# Side-chain replacements in a minibinder against the toxin RelE

The target was RelE, the toxin of a bacterial toxin-antitoxin addiction module.

Target sequence: MYQIKLTAQAKKELKKIKLLHQKAIDAVFEDLKENPRLGKPLTRELTGKYSYKIGVYRLIYSINAKDKIIFILTAGHRLTIYK

Starting binder, 94 residues: DEERDNKELLMTLVGVALRAFAEVLGPGAADELARTRRQLQRANEAGRSLADTAERLFGELVRKHRAHEPALRRIARTGRDRLALLEEIIRRSQ

Backbone model:
């Protein structure tokens, strides 16, 4: 089973999100621990990373399969989800 | 639209629950789980409680698949409780 770790950026972004979305995101983390590749693989400068839609938000994450770690890199509104 | 966003969040939780069912039941249950998802989608669009609807529909899944009952019962309860919590938060914010 994979472990979820958040970057400092992801932690800041998730603190801004209402309690409602935080509860949904917690459930999604449980889903990803069982199925890390549920997200959509990204391309170009985000190649090797994944996007998972949660309502109006998206998580951008990477998978370290060797150490069984999912790094939550950023979270943002799905209409404005690029760096 | 906040109401549409809330409904999408609820369906995200439905997806989490149904993927957990699929992990236990395997690909042979795919049609059954797809029908369950559609019923929950329709209840959500109609404004009915997804927690109540899921309690009924996930209970049916558990009863149909008795060989997996302990695992499926846990999945059903977790899924129903997450929906109920989200719905309670939505109700209090209204």
């Amino acid at each position: 089973m994979y472990q979820i770790k958040l970057t400092a950026q992801a932690k800041k972004e998730l603190k801004k999100i209402k309690l409602l979305h935080q509860k949904a995101i917690d459930a999604v983390f449980e889903d990803l621990k069982e199925n890390p590749r549920l997200g959509k693989p990204l391309t170009r400068e985000l190649t090797g990373k994944y996007s998972y839609k949660i309502g109006v938000y998206r998580l951008i994450y990477s998978i370290n399969a060797k150490d069984k770690i999912i790094f939550i890199l950023t979270a943002g509104h799905r209409l404005t989800i690029y760096k | 639209d906040e109401e549409r966003d809330n409904k999408e969040l609820l369906m995200t939780l439905v997806g989490v629950a149904l993927r957990a069912f699929a992990e236990v039941l395997g690909p042979g249950a795919a049609d059954e789980l797809a029908r369950t998802r559609r019923q929950l989608q329709r209840a959500n669009e109609a404004g009915r409680s997804l927690a109540d609807t899921a309690e009924r529909l996930f209970g049916e899944l558990v009863r149909k698949h008795r060989a997996h009952e302990p695992a499926l019962r846990r999945i059903a309860r977790t899924g129903r409780d997450r929906l109920a919590l989200l719905e309670e938060i939505i109700r209090r914010s209204q």

The site ran along a largely helical stretch of RelE from Leu19 to Glu34, with Leu20 and Lys23 toward one end, the small Ala27 in the middle, and the acidic Glu30, Asp31 and Glu34 at the other. Leu38 and the strand and loop from Tyr52 to Val56 also contributed.

The starting binder met this surface with helices 1 and 4. Each mutant was made from the template, meaning the best design up to that point, and compared with it. Nothing was measured in a lab: the structures were predicted, and each outcome was called from a computed score.

## Arg82Gln

Arg82Gln was predicted to diminish binding sharply. In the template, Arg82 on binder helix 4 lay against target Ala27, whereas the mutant could not be placed reliably on RelE. Glutamine is shorter and uncharged, so the loss of either reach or charge may have mattered.

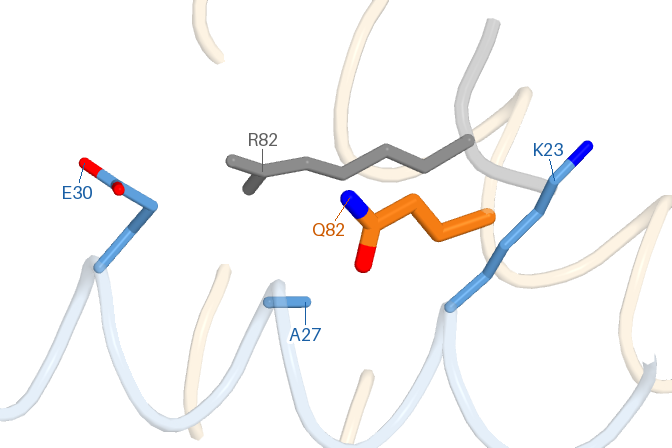
Arg82Gln near target Lys23, Ala27 and Glu30, with the old side chain gray, the new one orange and target residues blue. Here and below, any dashes link polar atoms that lie close in one sampled model; a bond that most other predictions lack is treated as absent in the text.

## Arg82Asp and Leu86Phe

The mutant combining Arg82Asp and Leu86Phe was a far poorer predicted binder. Binder Arg82 had covered target Ala27, and Leu86 had rested on target Leu20 and Lys23. With a short acid and an aromatic ring in their places, no dependable complex emerged. The effects of the two replacements could not be separated.

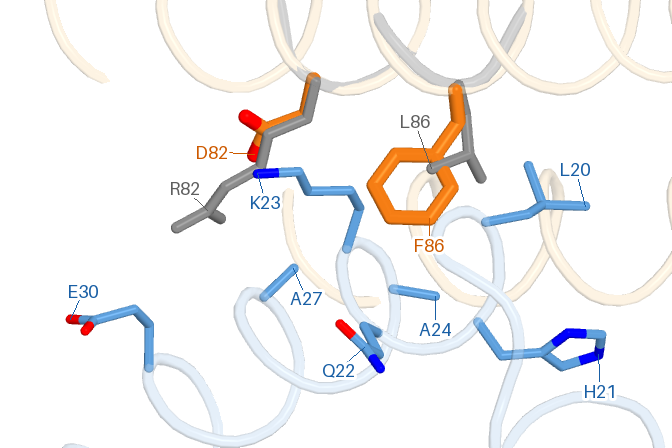
Arg82Asp and Leu86Phe laid onto the template's pose, near target Leu20, Lys23, Ala27 and Glu30.

## Leu86Arg

Leu86Arg was far inferior by the score. The binder's leucine had offered a nonpolar surface to target Leu20 and Lys23, and the arginine mutant had no well-defined docking position. A positive charge was probably unwelcome between a hydrophobic leucine and a lysine of like charge.

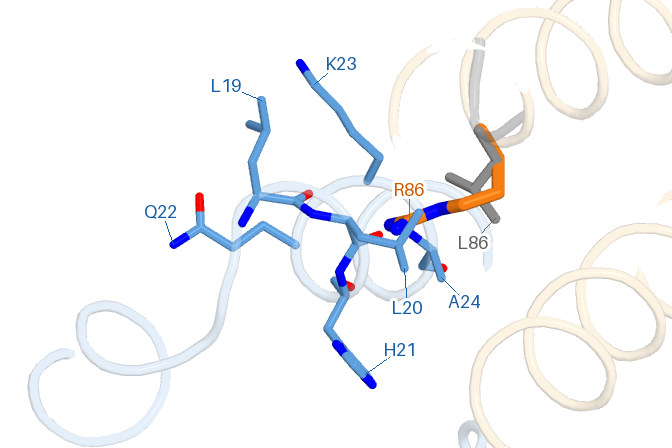
Leu86Arg superimposed on the template's pose, beside target Leu19 through Ala24.

## Arg19Tyr and Arg82Met

Together, Arg19Tyr and Arg82Met were predicted to diminish binding greatly. Arg19, on binder helix 1, had formed a salt bridge with target Asp31, hydrogen-bonded to Tyr52 and leaned on Leu38, while binder Arg82 had met target Ala27. The mutant's placement was uncertain. Removing two positive charges near an acidic surface was a plausible cause, and the starting design remained the template.

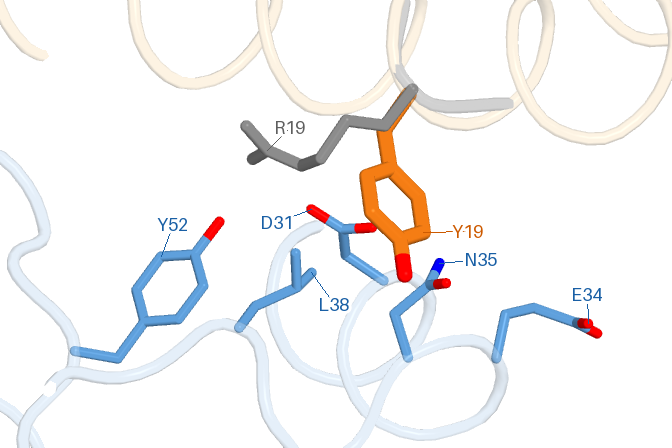
Arg19Tyr laid onto the template's pose, near target Asp31, Leu38 and Tyr52.

## Glu23Arg

Glu23Arg was predicted to boost binding strongly. The glutamate on binder helix 1 had only grazed target Asn35, but the arginine made a salt bridge with target Asp31 and lay against Glu34. The charge reversal likely turned repulsion from this acidic patch into attraction. This mutant became the template.

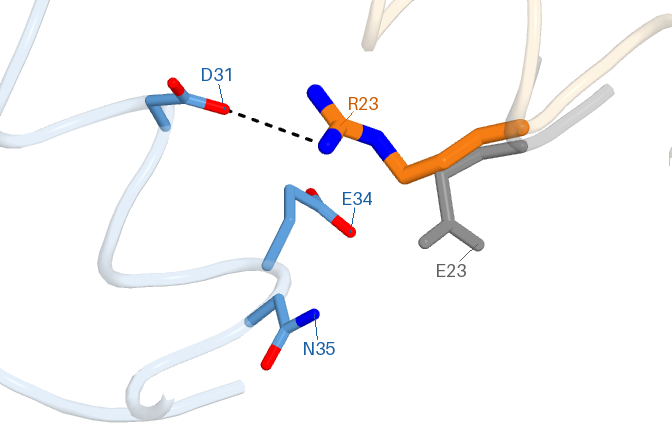
Glu23Arg with target Asp31, Glu34 and Asn35.

## Val16Arg

Val16Arg gave a much poorer predicted binder than the new template. Val16, on binder helix 1, had fitted against target Ala27, Val28 and Asp31, and the mutant yielded no trustworthy bound arrangement. Although Asp31 offered an opposite charge, a space suited to valine was probably too tight for arginine.

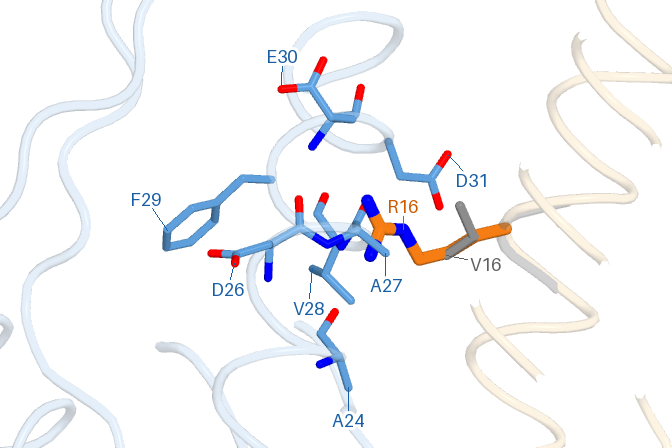
Val16Arg overlaid on the template's pose, near target Ala27, Val28 and Asp31.

## Leu85Glu and Leu86Met

The pair Leu85Glu and Leu86Met was superior by the score. On binder helix 4, Glu85 kept the leucine's contact with target Lys23 and added a salt bridge to it. Met86 reached target Ala24 as well as Leu20, the only residue that Leu86 had engaged in this template.

Elsewhere, binder Asp5 gained hydrogen bonds to target His21 and the Val56 backbone. Binder Leu9 lost target Ala24, and binder Thr12 lost its contacts with target Ile54 and Gly55. Both charge pairing and broader packing could have helped, but neither replacement was tested alone. Both were carried forward with Arg23.

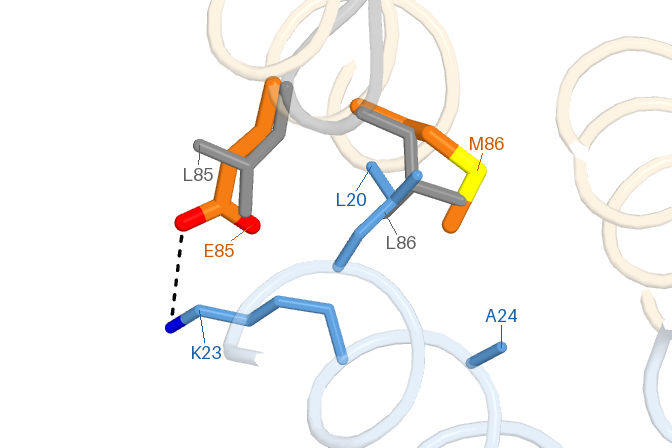
Leu85Glu and Leu86Met with target Leu20, Lys23 and Ala24.

## Leu9Arg and Val16Ile

Leu9Arg with Val16Ile was predicted to diminish binding severely. On binder helix 1, Leu9 had nestled among target Leu20, His21 and Ile54, and Val16 had touched target Ala27 and Asp31. The mutant could not be docked with confidence. Burying a charge at position 9 may have been costly, though crowding by isoleucine's extra carbon could not be excluded.

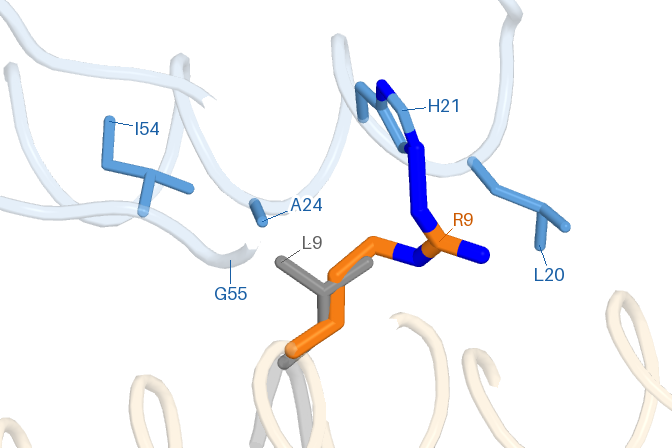
Leu9Arg among target Leu20, His21, Ala24, Ile54 and Gly55.

## Asp5Leu and Met86Phe

Asp5Leu and Met86Phe left predicted binding about the same. Leu5, early in binder helix 1, lay against target His21, Gly55 and Val56 without the aspartate's hydrogen bonds. Binder Phe86 kept target Leu20 but lost Ala24.

Binder Glu2 gained a salt bridge to target Lys18 and binder Asn6 a hydrogen bond to His21, while binder Leu9 and Ile89 lost target Leu20 and Leu19, respectively. The gains and losses may have cancelled out. The template was kept.

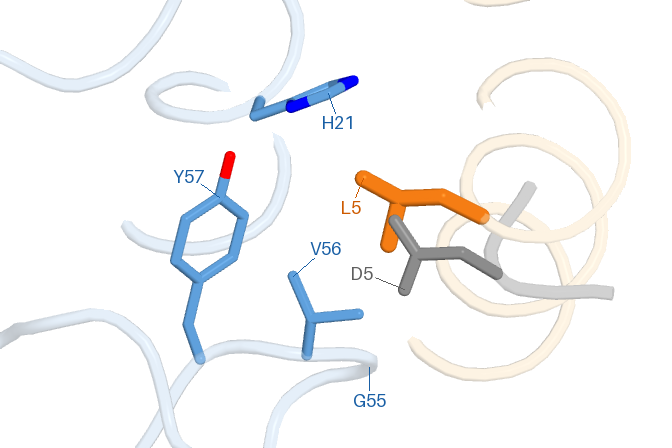
Asp5Leu beside target His21, Gly55, Val56 and Tyr57.

## Met86Ala and Arg92Glu

With Met86Ala and Arg92Glu, the mutant was roughly level with the template by the score. Binder Met86 had covered target Leu20 and Ala24, whereas alanine scarcely reached Leu20. Position 92, further along helix 4, had no consistent target contact before or after. The methionine's packing therefore appeared dispensable, which hinted that Glu85 had mattered more in the earlier pair. Neither replacement was adopted.

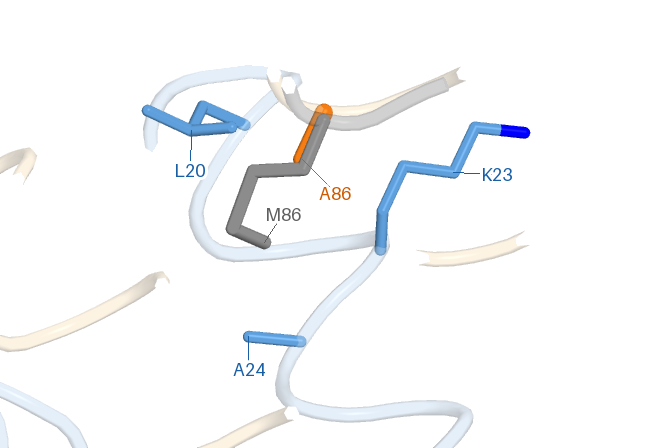
Met86Ala near target Leu20, Lys23 and Ala24.

## Arg19Glu

Arg19Glu produced a far poorer predicted binder. The glutamate still touched target Leu38, but the salt bridge to Asp31 and the hydrogen bond to Tyr52 were gone. Binder Asp5 also lost its hydrogen bonds. New contacts, from binder Glu8 to target Arg78 and from binder Thr12 to target Ile54 and Gly55, did not compensate. Facing Asp31 with another acid probably replaced attraction with repulsion.

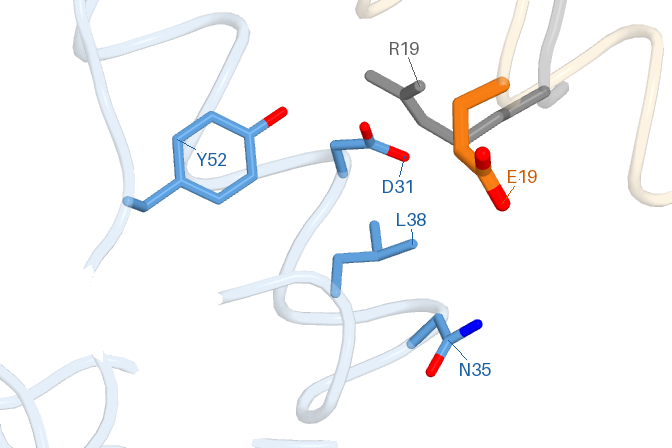
Arg19Glu with target Asp31, Asn35, Leu38 and Tyr52.

## Arg19Met and Arg82Tyr

The Arg19Met and Arg82Tyr mutant was greatly inferior by the score. No reliable complex was obtained, so its contacts could not be read. Methionine can mimic arginine's nonpolar stem, but cannot reproduce its salt bridge to target Asp31. Putting a rigid ring where binder Arg82 had met target Ala27 may have added to the cost.

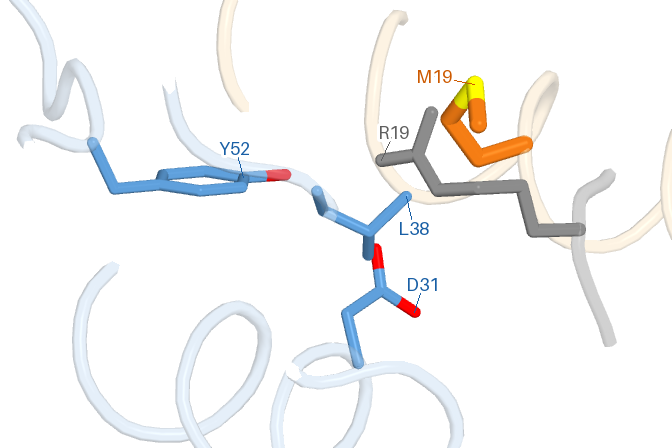
Arg19Met near target Asp31, Leu38 and Tyr52.

## Val16Lys and Arg82Leu

Val16Lys and Arg82Leu were jointly predicted to diminish binding by a wide margin. Binder Lys16 kept the valine's contacts with target Ala27 and Asp31 and even formed a salt bridge to the latter. However, binder Arg19 no longer packed against Asp31, Leu82 hardly reached Ala27, and Asp5 lost its hydrogen bonds. Binder Glu8 and Leu9 picked up contacts elsewhere. Lysine may have competed with Arg19 for the same acid, although removing Arg82 could have been enough by itself.

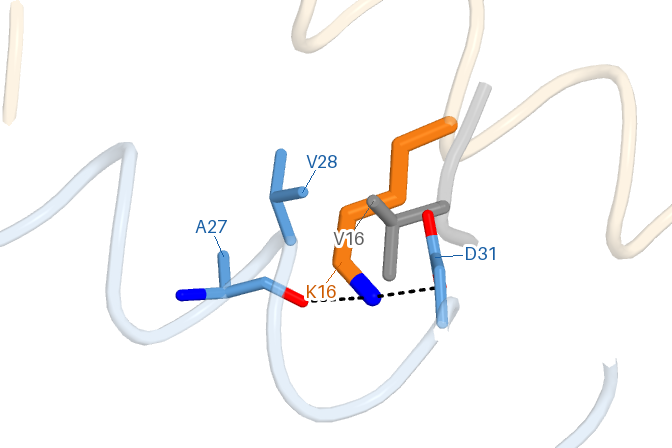
Val16Lys with target Ala27, Val28 and Asp31.

## Arg82Glu

Arg82Glu alone made a much poorer predicted binder. Where the binder's arginine had lain across target Ala27, glutamate only brushed it. That modest change did not fully explain so large an effect. Since neutral glutamine had also fared badly, arginine's length and its positive charge near target Glu30 may both have counted, although no salt bridge was seen there.

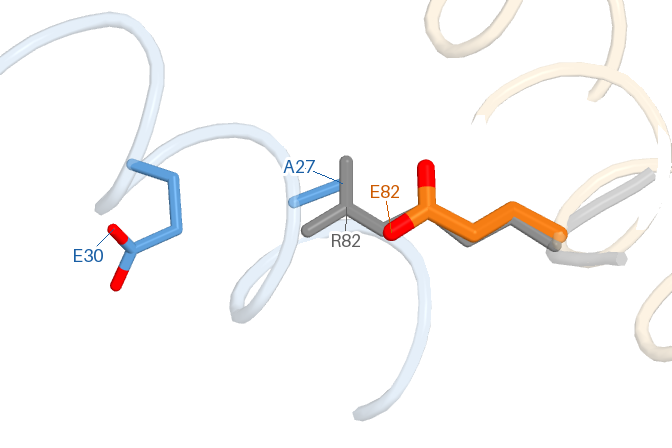
Arg82Glu beside target Ala27 and Glu30.

## Glu2Trp and Arg23His

Combining Glu2Trp with Arg23His proved far inferior by the score. Binder Glu2 had only skimmed target Lys18, and tryptophan found no lasting partner. Binder His23 lost the salt bridge to target Asp31 and kept just a marginal contact with Glu34, while the hydrogen bonds from binder Asp5 disappeared. The shorter, mostly neutral histidine was the likelier cause, given the earlier effect of Glu23Arg alone.

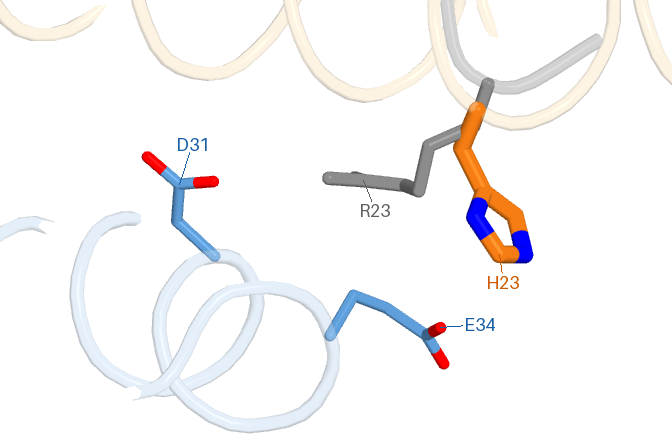
Arg23His with target Asp31 and Glu34.

## Ile89Gln

Ile89Gln was predicted to diminish binding, plainly though not drastically. Ile89, near the end of binder helix 4, had rested on target Leu19 and Leu20. Glutamine made only glancing contact with those leucines and Lys23, suggesting that a polar amide was a poor cover for this hydrophobic patch. The template was retained.

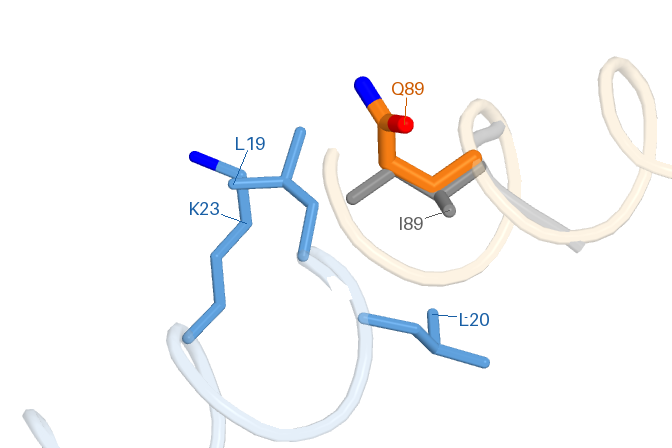
Ile89Gln near target Leu19, Leu20 and Lys23.

## The final design

The best design overall carried Glu23Arg, Leu85Glu and Leu86Met, and was a far better predicted binder than the start, with a confidently modelled interface.

Final sequence: DEERDNKELLMTLVGVALRAFARVLGPGAADELARTRRQLQRANEAGRSLADTAERLFGELVRKHRAHEPALRRIARTGRDRLAEMEEIIRRSQ

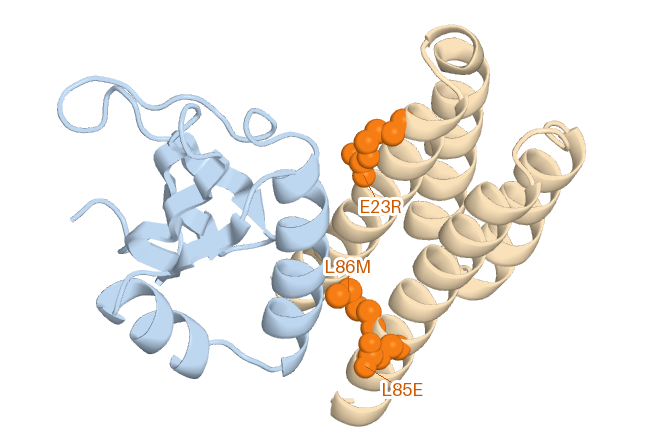
The whole final complex, with RelE pale blue, the binder pale orange and the side chains from Glu23Arg, Leu85Glu and Leu86Met as orange spheres.

## What RelE wanted from a binder

The predictions favored long, positively charged side chains facing the acidic end of the site. Binder Arg19 and Arg23 both paired with target Asp31, the first also engaging Tyr52 and Leu38, and the second Glu34. Arginine was also preferred at binder position 82, over target Ala27, and every mutant lacking it fared much worse.

Toward the other end, the predictions favored nonpolar cover around target Leu19, Leu20 and Ile54, supplied by binder Leu9, Met86, Ile89 and the untested Ile90. Position 86 appeared to accept nonpolar side chains of quite different sizes. Binder acids paired with the target's lysines, Glu85 with Lys23 and Glu8 with Lys53, though neither contribution was isolated. Compact valine remained the best-supported choice at binder position 16, while the hydrogen bonds of Asp5 seemed replaceable.

The changes to avoid were acids at binder positions 19, 23 and 82, arginine at 16 or 86 and probably at 9, and a polar amide at 89. Positive charge appeared to help predicted binding where it had room to approach the target's acids, and to hurt where it displaced close nonpolar packing.